# Redesigning a Two-Helix Minibinder Against a Bordetella DUF4142 Domain

The target is a DUF4142 domain-containing protein from Bordetella, and the binder is a 67-residue minibinder.

Target sequence: MHKTDFLPARRARRAHVARALIAATALACGAAWADGLTATDRDFIERAARGGQTELAGSTLVQGRSADPDVKAYAEQVHETQSRALDKLAQLGQAKGVRVPEGPSFVGKGKLGALVGEEGAAFDRAYAARFGVAAHRDALVLFQEAAHQTQDPDVRAYVEERLPALQKQLDQARSLQDKVDLKP

Starting binder sequence, the first parent sequence: NDDDDDDARNKELTERAFDANARIKKQMAKLEKIGGGDDEEAEETMKTIARLYDEIYDLIQEMAANQ

The two are predicted to dock like this:
């Protein structure tokens, strides 16, 4: 009576092999779509983060440099909205194992440097044109392209949630630009 | 404003930012005059501009923290 002959091991291997094949098939399907981000999605996250950090820093400058209540109100709204969008983007990157930049690009820092050099009404006009209209127009294009290209449902959810706010902020930026351009 | 500490710090940060920007303008003008004539001098000038960009961003971060 030797119970060391484990014929159950052969039957368990067959069941294990069948389960492994089903699991491997499901894993391959899931892994193809849920296993990390594409290079395109990672590039989107980097550009969105870099642009958002530039906008956040620009809105900070407005609070200390502008005396125009319309400019300050717009920048405060951008600061709040962009801060939340960056927090959600950081959470998305963490969940996906992707590093999210925490500061502007070299070009973004150059934009901030140019804005710092403006004063009074010229500051207000430069902010509204560059950080208001141009930046939100560029962001809208970036996010629309990402909505088209992404196959990751979490990236898609982030993009789709952000798109209406970007459009609204662009429309508000155009109105702000008209107001500051009319001032002497 | 009667908030002396915040106002004094914001003025200091603003003055340093203006100084950094003025130095960037000088470096940009220098870079333009170099053109394609001296690659080593152009590279050194670009490194100086990058450092000044970093300085401006750090000053803005301090402004945000001073809140």
């Amino acid at each position: 009576m030797h119970k060391t002959d484990f014929l159950p091991a052969r039957r368990a291997r067959r069941a294990h092999v069948a389960r492994a094949l089903i699991a491997a098939t499901a894993l391959a399907c899931g892994a193809a779509w849920a296993d990390g981000l594409t290079a395109t999605d990672r590039d989107f996250i980097e550009r969105a983060a870099r642009g958002g950090q530039t906008e956040l820093a620009g809105s900070t400058l407005v609070q200390g440099r502008s005396a125009d209540p319309d400019v300050k109100a717009y920048a405060e709204q951008v600061h709040e909205t962009q801060s939340r969008a960056l927090d959600k983007l950081a959470q998305l990157g963490q969940a996906k194992g992707v590093r999210v930049p925490e500061g502007p690009s070299f070009v973004g820092k150059g934009k901030l440097g140019a804005l710092v050099g403006e004063e009074g009404a010229a500051f207000d006009r430069a902010y509204a044109a560059r950080f208001g209209v141009a930046a939100h127009r560029d962001a809208l294009v970036l996010f629309q392209e990402a909505a088209h290209q992404t196959q990751d449902p979490d990236v898609r959810a982030y993009v789709e949630e952000r798109l209406p706010a970007l459009q609204k902020q662009l429309d508000q930026a155009r109105s702000l630009q008209d107001k500051v351009d009319l001032k002497p | 404003n009667d908030d002396d500490d915040d106002d004094a710090r914001n003025k200091e940060l603003t003055e340093r930012a203006f100084d950094a920007n003025a130095r960037i303008k000088k470096q940009m003008a220098k870079l333009e005059k170099i053109g394609g004539g001296d690659d080593e001098e152009a590279e050194e000038t670009m490194k100086t501009i990058a450092r000044l960009y970093d300085e401006i961003y750090d000053l803005i971060q301090e402004m945000a923290a001073n809140q």

Nothing here was tested at the bench: the structures, the contacts read from them and every effect on binding are all computed by a model.

## Trial 1: A50K + Y53F + Y57H

All three changes fell on helix 2 of the binder. In the parent sequence, A50 lay against the target's F106, a helix residue. Y53 covered F106, K109 and G110, and Y57 reached A57, P104 and K109 of the target.

The triple variant is predicted to bind far more weakly, so the parent sequence stayed as it was. The model could not place the variant reliably on the target, which leaves no new contacts to compare. A likely contributor is A50K, which put a long, charged side chain where a small nonpolar one had met an aromatic ring, but the trial cannot separate the three changes.

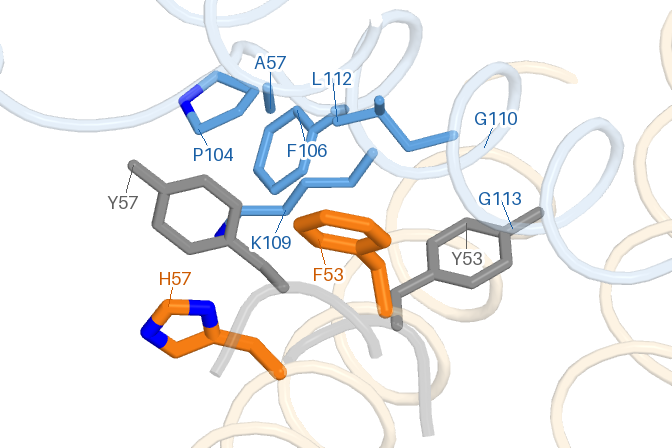
Close-up of Y53F and Y57H near target residues A57, P104, F106, K109 and G110, with the old side chains in gray, the new ones in orange and the target's residues in blue. Only one of the repeated predictions is pictured each time, with dashes for its possible hydrogen bonds; the text goes by what most predictions agree on, which may be fewer bonds.

## Trial 2: I56F + M63I + A64K

These changes sat further along helix 2. I56 packed against the target's G113, M63 touched L61, and A64 made only a marginal contact with T60.

In silico, the variant underperformed the parent sequence by a wide margin and was dropped. Once again no dependable placement emerged. Phenylalanine is much bulkier than isoleucine, so I56F may have crowded the surface around G113, though M63I and A64K changed at the same time and could share the blame.

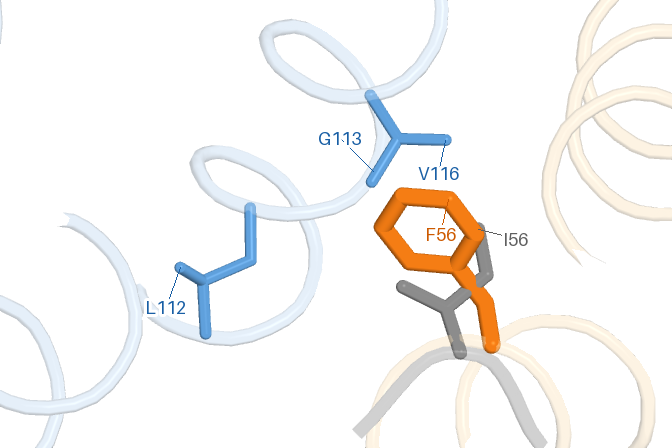
Close-up of I56F, laid onto the earlier design's pose, near target residues L112, G113 and V116.

## Trial 3: N21W + Y53F

N21, on helix 1 of the binder, used its side chain to hydrogen-bond to the backbone of the target's G113. Y53, on helix 2, covered F106, K109 and G110.

The double variant is predicted to bind more tightly, and it became the new parent sequence. W21 gave up the hydrogen bond and instead lay against G113, A114 and G117, while F53 kept all three of the contacts Y53 had made. The gain probably owes something to the broad nonpolar surface that tryptophan offers to these small target residues, but the pair was tested together, so the share due to each change is unknown.

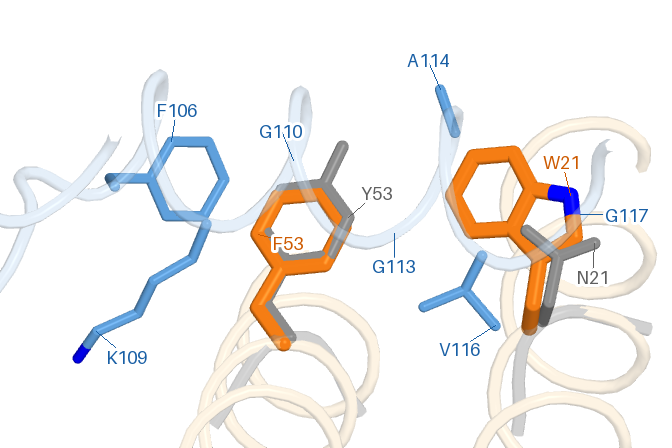
Close-up of N21W and Y53F near target residues F106, K109, G110, G113, A114 and G117.

## Trial 4: T14M + F18T + E41L

Two of these changes were on helix 1, where T14 touched the target's R65 and F18 rested on G117 and E119. The third, E41 near the start of helix 2, had no lasting contact with the target.

Predicted binding improved again, and the triple variant was carried forward as the parent sequence. M14 reached L61 and G64 as well as R65. T18 left G117 and E119 and formed a hydrogen bond with R65, and A64 now packed against T60. L41 still touched nothing on the target. Methionine's longer nonpolar side chain plausibly explains the wider contact at position 14, but the improvement belongs to the set as a whole.

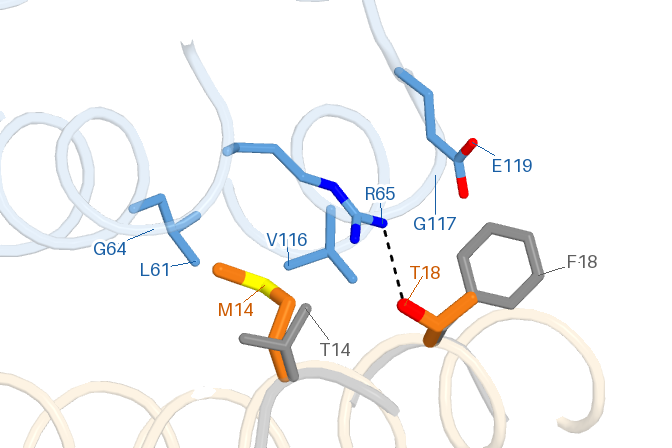
Close-up of T14M and F18T near target residues L61, G64, R65, G117 and E119.

## Trial 5: I49M + Q67F

I49, on helix 2, lightly grazed the target's F106. Q67, in the loop at the binder's end, hydrogen-bonded through its side chain to the backbone of T60 and also lay against Q63.

The variant is expected to be a weaker binder, and the parent sequence was retained. F67 still touched T60 and Q63, but M49 had no steady contact, and two neighbors lost theirs: A50 with F106, and A64 with T60. Phenylalanine's side chain cannot form the hydrogen bond that glutamine made, which may account for part of the loss.

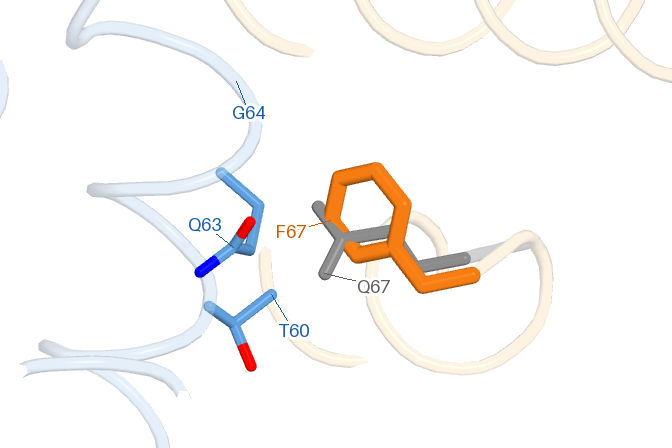
Close-up of Q67F near target residues T60, Q63 and G64.

## Trial 6: M14Y + I60F

M14, on helix 1, touched L61, G64 and R65. I60, on helix 2, nestled among A57, T60, L61 and L112 of the target.

Together, the two changes are predicted to destabilize the complex severely, and neither was kept. The binder settled in a different pose, in which Y14 had no steady contact and F60 lay against F106 and K109 instead of its former neighbors. Both replacements are bulky aromatics, and one or both may have been too large for the original arrangement.

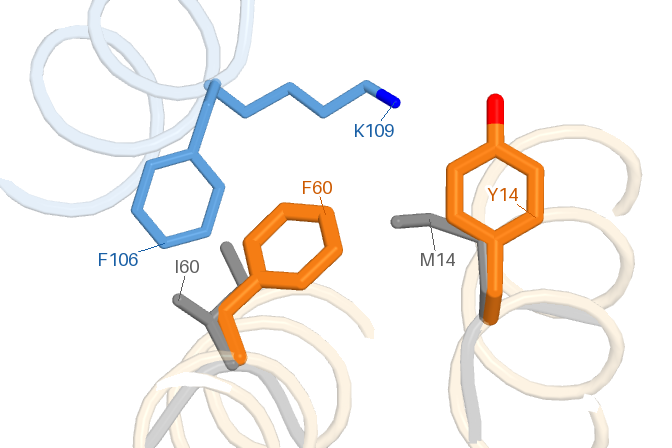
Close-up of M14Y and I60F near target residues F106 and K109, with the old binder laid onto the new pose.

## Trial 7: A17S + D54Y

A17, on helix 1, packed against the target's V116. D54, on helix 2, formed a salt bridge with K109.

This variant ranked far below the parent sequence in predicted binding, and the parent was kept. The model gave no trustworthy placement. Tyrosine has no negative charge to pair with K109, so losing the salt bridge is a reasonable suspect. A17S, which put a polar hydroxyl beside a valine, cannot be excluded.

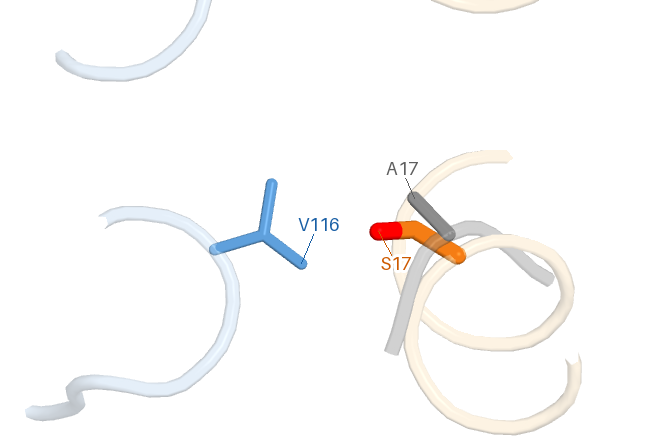
Close-up of A17S, laid onto the earlier design's pose, near target residue V116.

## Trial 8: N10V + D39R + E43A

None of the three original residues, N10 on helix 1 and D39 and E43 on helix 2, had a steady contact with the target.

Predicted binding was essentially unchanged, and the parent sequence was not replaced. V10 came just close enough to graze G64, while R39 and A43 remained clear of the target. Elsewhere M63 gained a contact with L61, A64 lost T60, and Q67 lost Q63. The small effect fits the location of the changes, which lay outside the main contact surface.

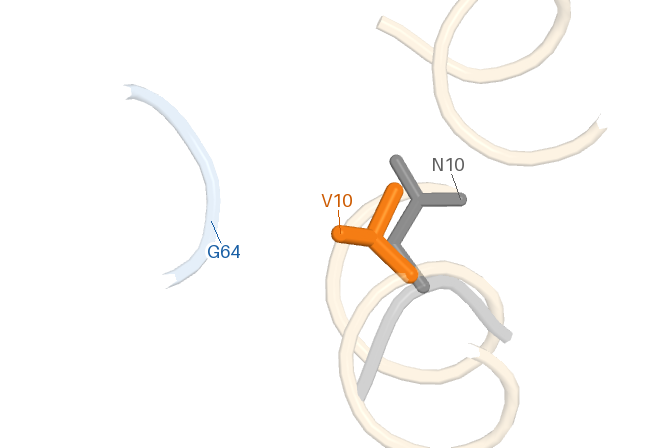
Close-up of N10V near target residue G64.

## Trial 9: A17G + A64I

A17 again faced the target's V116 from helix 1, and A64 packed against T60 from helix 2.

The pair is expected to be a much weaker binder, and it was set aside. G17 kept only a slight contact with V116. I64 still lay against T60, but other contacts disappeared: M14 with G64, Y57 with A57, and I60 with T60. Glycine lacks alanine's methyl group and tends to loosen helices, and isoleucine is larger than alanine, so either change could have contributed.

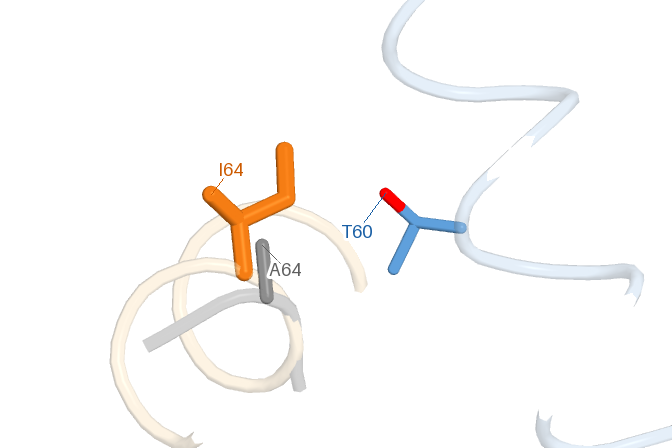
Close-up of A64I near target residue T60.

## Trial 10: M46L + Y57F

M46, on helix 2, touched the target's F106. Y57, further along the same helix, covered A57, G103, P104 and K109.

In silico, this variant performed about as well as the parent sequence, which therefore stayed in place. L46 no longer had a steady contact with the target, while F57 preserved every contact of Y57. The simplest reading is that the aromatic ring at position 57 matters more than its hydroxyl, although opposing effects of the two changes could have cancelled.

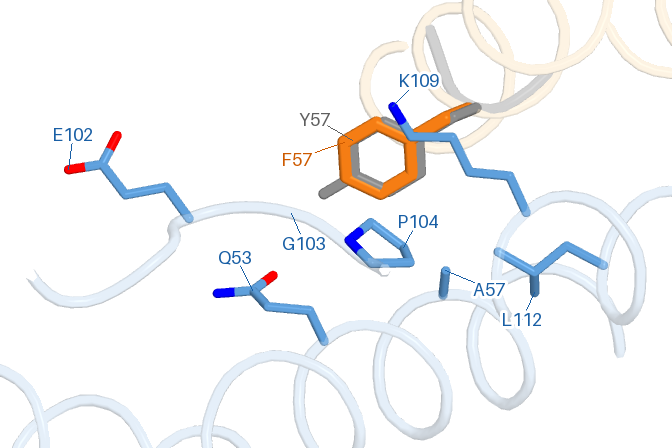
Close-up of Y57F near target residues A57, G103, P104 and K109.

## Trial 11: F53L + D54Q + Y57K

This trial altered three helix 2 residues. F53 lay against F106, K109 and G110, D54 held its salt bridge with K109, and Y57 spanned A57, G103, P104 and K109.

The complex is predicted to be strongly destabilized, and the parent sequence remained. No reliable placement was found. Charge offers a plausible reason: D54Q removed the negative partner of K109, and Y57K brought another positive group to a site that had been close to that lysine. The part played by F53L is unresolved.

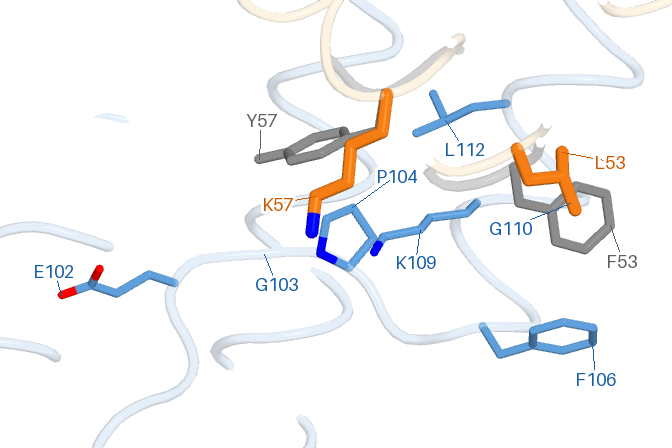
Close-up of F53L and Y57K, laid onto the earlier design's pose, near target residues G103, P104, F106, K109 and G110.

## Trial 12: F53Y + A64G

F53 covered F106, K109 and G110 on the target, and A64 lay against T60.

Predicted binding held level, so the parent sequence was kept. Y53 retained all three contacts of F53, and G64 only brushed T60. Tyrosine and phenylalanine share an aromatic ring of similar size, which probably explains why they were interchangeable here.

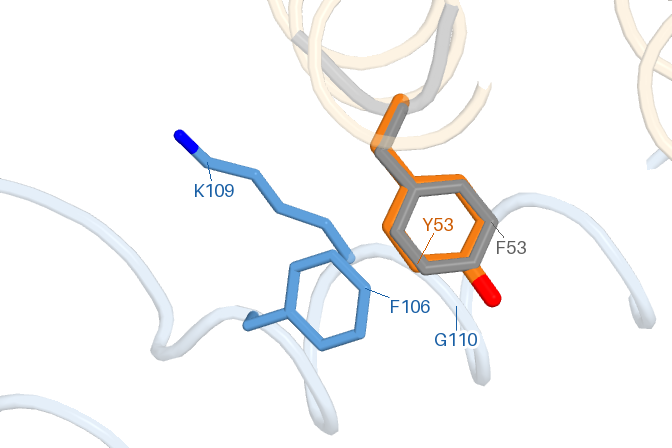
Close-up of F53Y near target residues F106, K109 and G110.

## Trial 13: M14E + T18W + F53W

On helix 1, M14 touched L61, G64 and R65, and T18 hydrogen-bonded with R65. On helix 2, F53 covered F106, K109 and G110.

The triple variant is predicted to bind far more weakly and was not carried forward. The model did not arrive at a dependable pose. Tryptophan is much larger than threonine and cannot be assumed to fit in its place, so T18W may have caused a clash. The other two changes are equally open to suspicion, even though glutamate's charge is opposite to that of nearby R65.

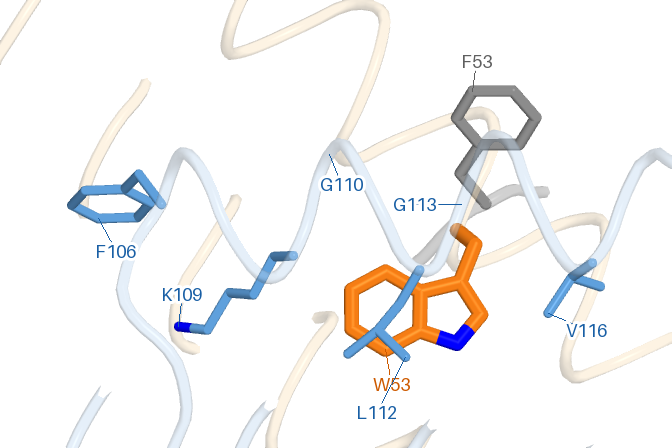
Close-up of F53W near target residues F106, K109, G110, L112 and G113.

## Trial 14: T18W + Y57Q + A64S

T18 hydrogen-bonded with R65, Y57 spanned A57, G103, P104 and K109, and A64 packed against T60.

Computed binding fell sharply, leaving the parent sequence in place. The binder shifted to another pose in which W18 and S64 had no steady contact and Q57 made only a slight one with G110. Glutamine has no aromatic ring to replace tyrosine's, a likely part of the problem, but T18W was again present.

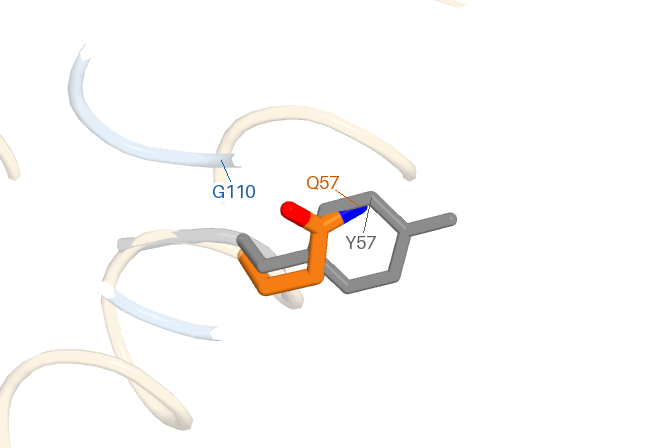
Close-up of Y57Q near target residue G110, with the old binder laid onto the new pose.

## Trial 15: M46F + Y57R + Q67N

M46 touched F106, and Y57 covered A57, G103, P104 and K109. Q67 hydrogen-bonded through its side chain to the backbone of T60 and lay against Q63.

The variant underperformed the parent sequence heavily in silico, and none of its changes was adopted. The pose moved: F46 now met L61, G64, R65 and V116, R57 hydrogen-bonded to the backbone of G113, and N67 touched nothing steadily. Replacing an aromatic side chain near K109 with a positively charged one may have disfavored the original pose, although the new contacts alone do not show which change drove the shift.

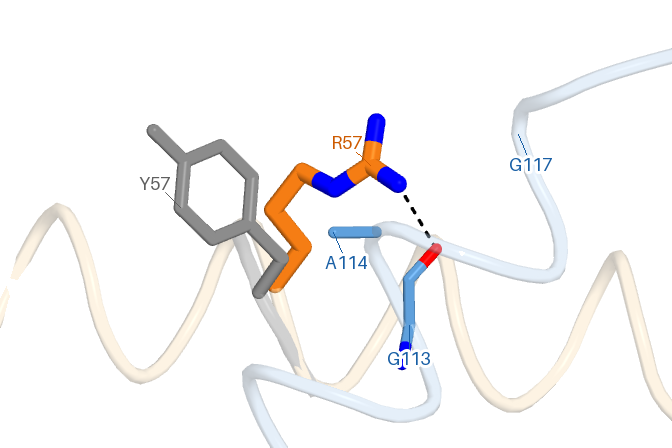
Close-up of Y57R near target residues G113, A114 and G117, with the old binder laid onto the new pose.

## Trial 16: M14F + A17H + D54R

M14 touched L61, G64 and R65, A17 packed against V116, and D54 formed its salt bridge with K109.

This combination is expected to be a far weaker binder, and the parent sequence was retained. In a different pose, F14 lay against F106, while H17 touched F106 and K109 and hydrogen-bonded with K109. R54 had no steady contact. Arginine carries the same charge as K109, so D54R exchanged an attraction for a probable repulsion, but the trial does not isolate that effect.

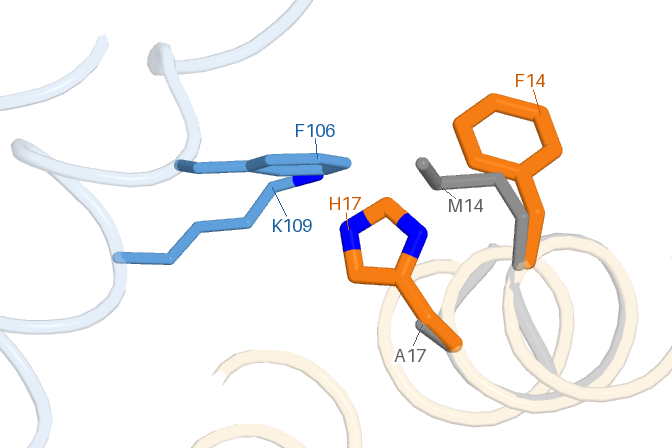
Close-up of M14F and A17H near target residues F106 and K109, with the old binder laid onto the new pose.

## Trial 17: F53Q + A64Q

F53 covered F106, K109 and G110, and A64 packed against T60.

Predicted binding was unchanged, and the parent sequence stood. Q53 kept F106 and K109 but lost G110. Q64 hydrogen-bonded with T60 and also touched T60 and H79. The new polar contact at position 64 may have offset a loss at position 53, though the pair does not reveal whether either change had an effect of its own.

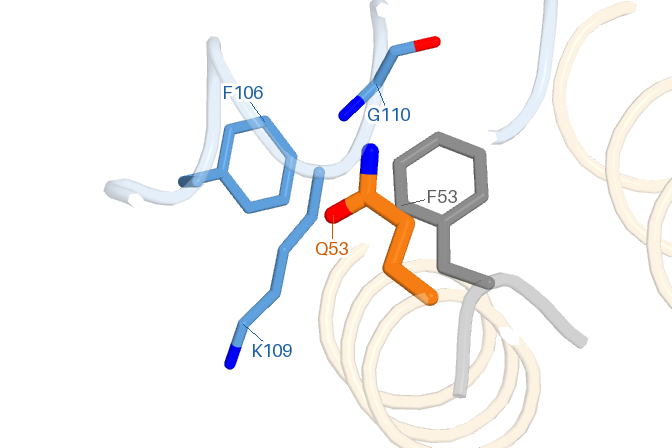
Close-up of F53Q near target residues F106, K109 and G110.

## The final design

The best design is the parent sequence established in Trial 4. It differs from the starting binder by T14M, F18T, N21W, E41L and Y53F, and is predicted to bind far more tightly than that starting point.

Final binder sequence: NDDDDDDARNKELMERATDAWARIKKQMAKLEKIGGGDDELAEETMKTIARLFDEIYDLIQEMAANQ

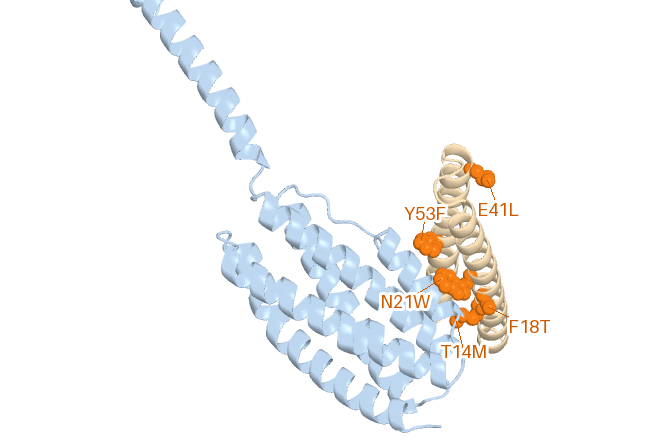
The whole final complex, with the target in pale blue, the binder in pale orange and the side chains that differ from the start shown as orange spheres.

## What this target wants from a binder

The predictions favor a two-helix binder that lays a mostly nonpolar surface across the target's helices and adds a few well-placed polar contacts.

On helix 1, position 14 suits a flexible nonpolar side chain: methionine came with a gain, while tyrosine, glutamate and phenylalanine each appeared in a variant with a large loss. Position 17 appears to need alanine's small size beside V116, since serine, glycine and histidine all accompanied large losses. Threonine at 18 can hydrogen-bond with R65, and tryptophan there featured in two poor combinations. At 21, by contrast, tryptophan covers G113, A114 and G117 well. None of these effects was isolated.

On helix 2, position 54 should keep its negative charge opposite K109; every replacement tried came with a large loss. Position 57 favors an aromatic ring, with tyrosine and phenylalanine performing alike, while histidine, lysine, glutamine and arginine all occurred in much weaker variants. Isoleucine is the safer choice at 56 and 60, where phenylalanine was tested only alongside other changes. Position 53 is more forgiving: phenylalanine, tyrosine and even glutamine were tolerated, while leucine and tryptophan remain uncertain. Position 64 accepted glycine and glutamine in level-scoring pairs. In the end loop, glutamine at 67 is worth keeping for its hydrogen bond to the backbone of T60.

The main things to avoid are positive charge near K109, extra bulk where small residues meet the target, and the loss of the aromatic ring at 57. Changes away from the contact surface, such as those at 10, 39 and 43, are expected to matter little. Because most changes were tested in groups, these preferences are best used as starting hypotheses for single-change tests.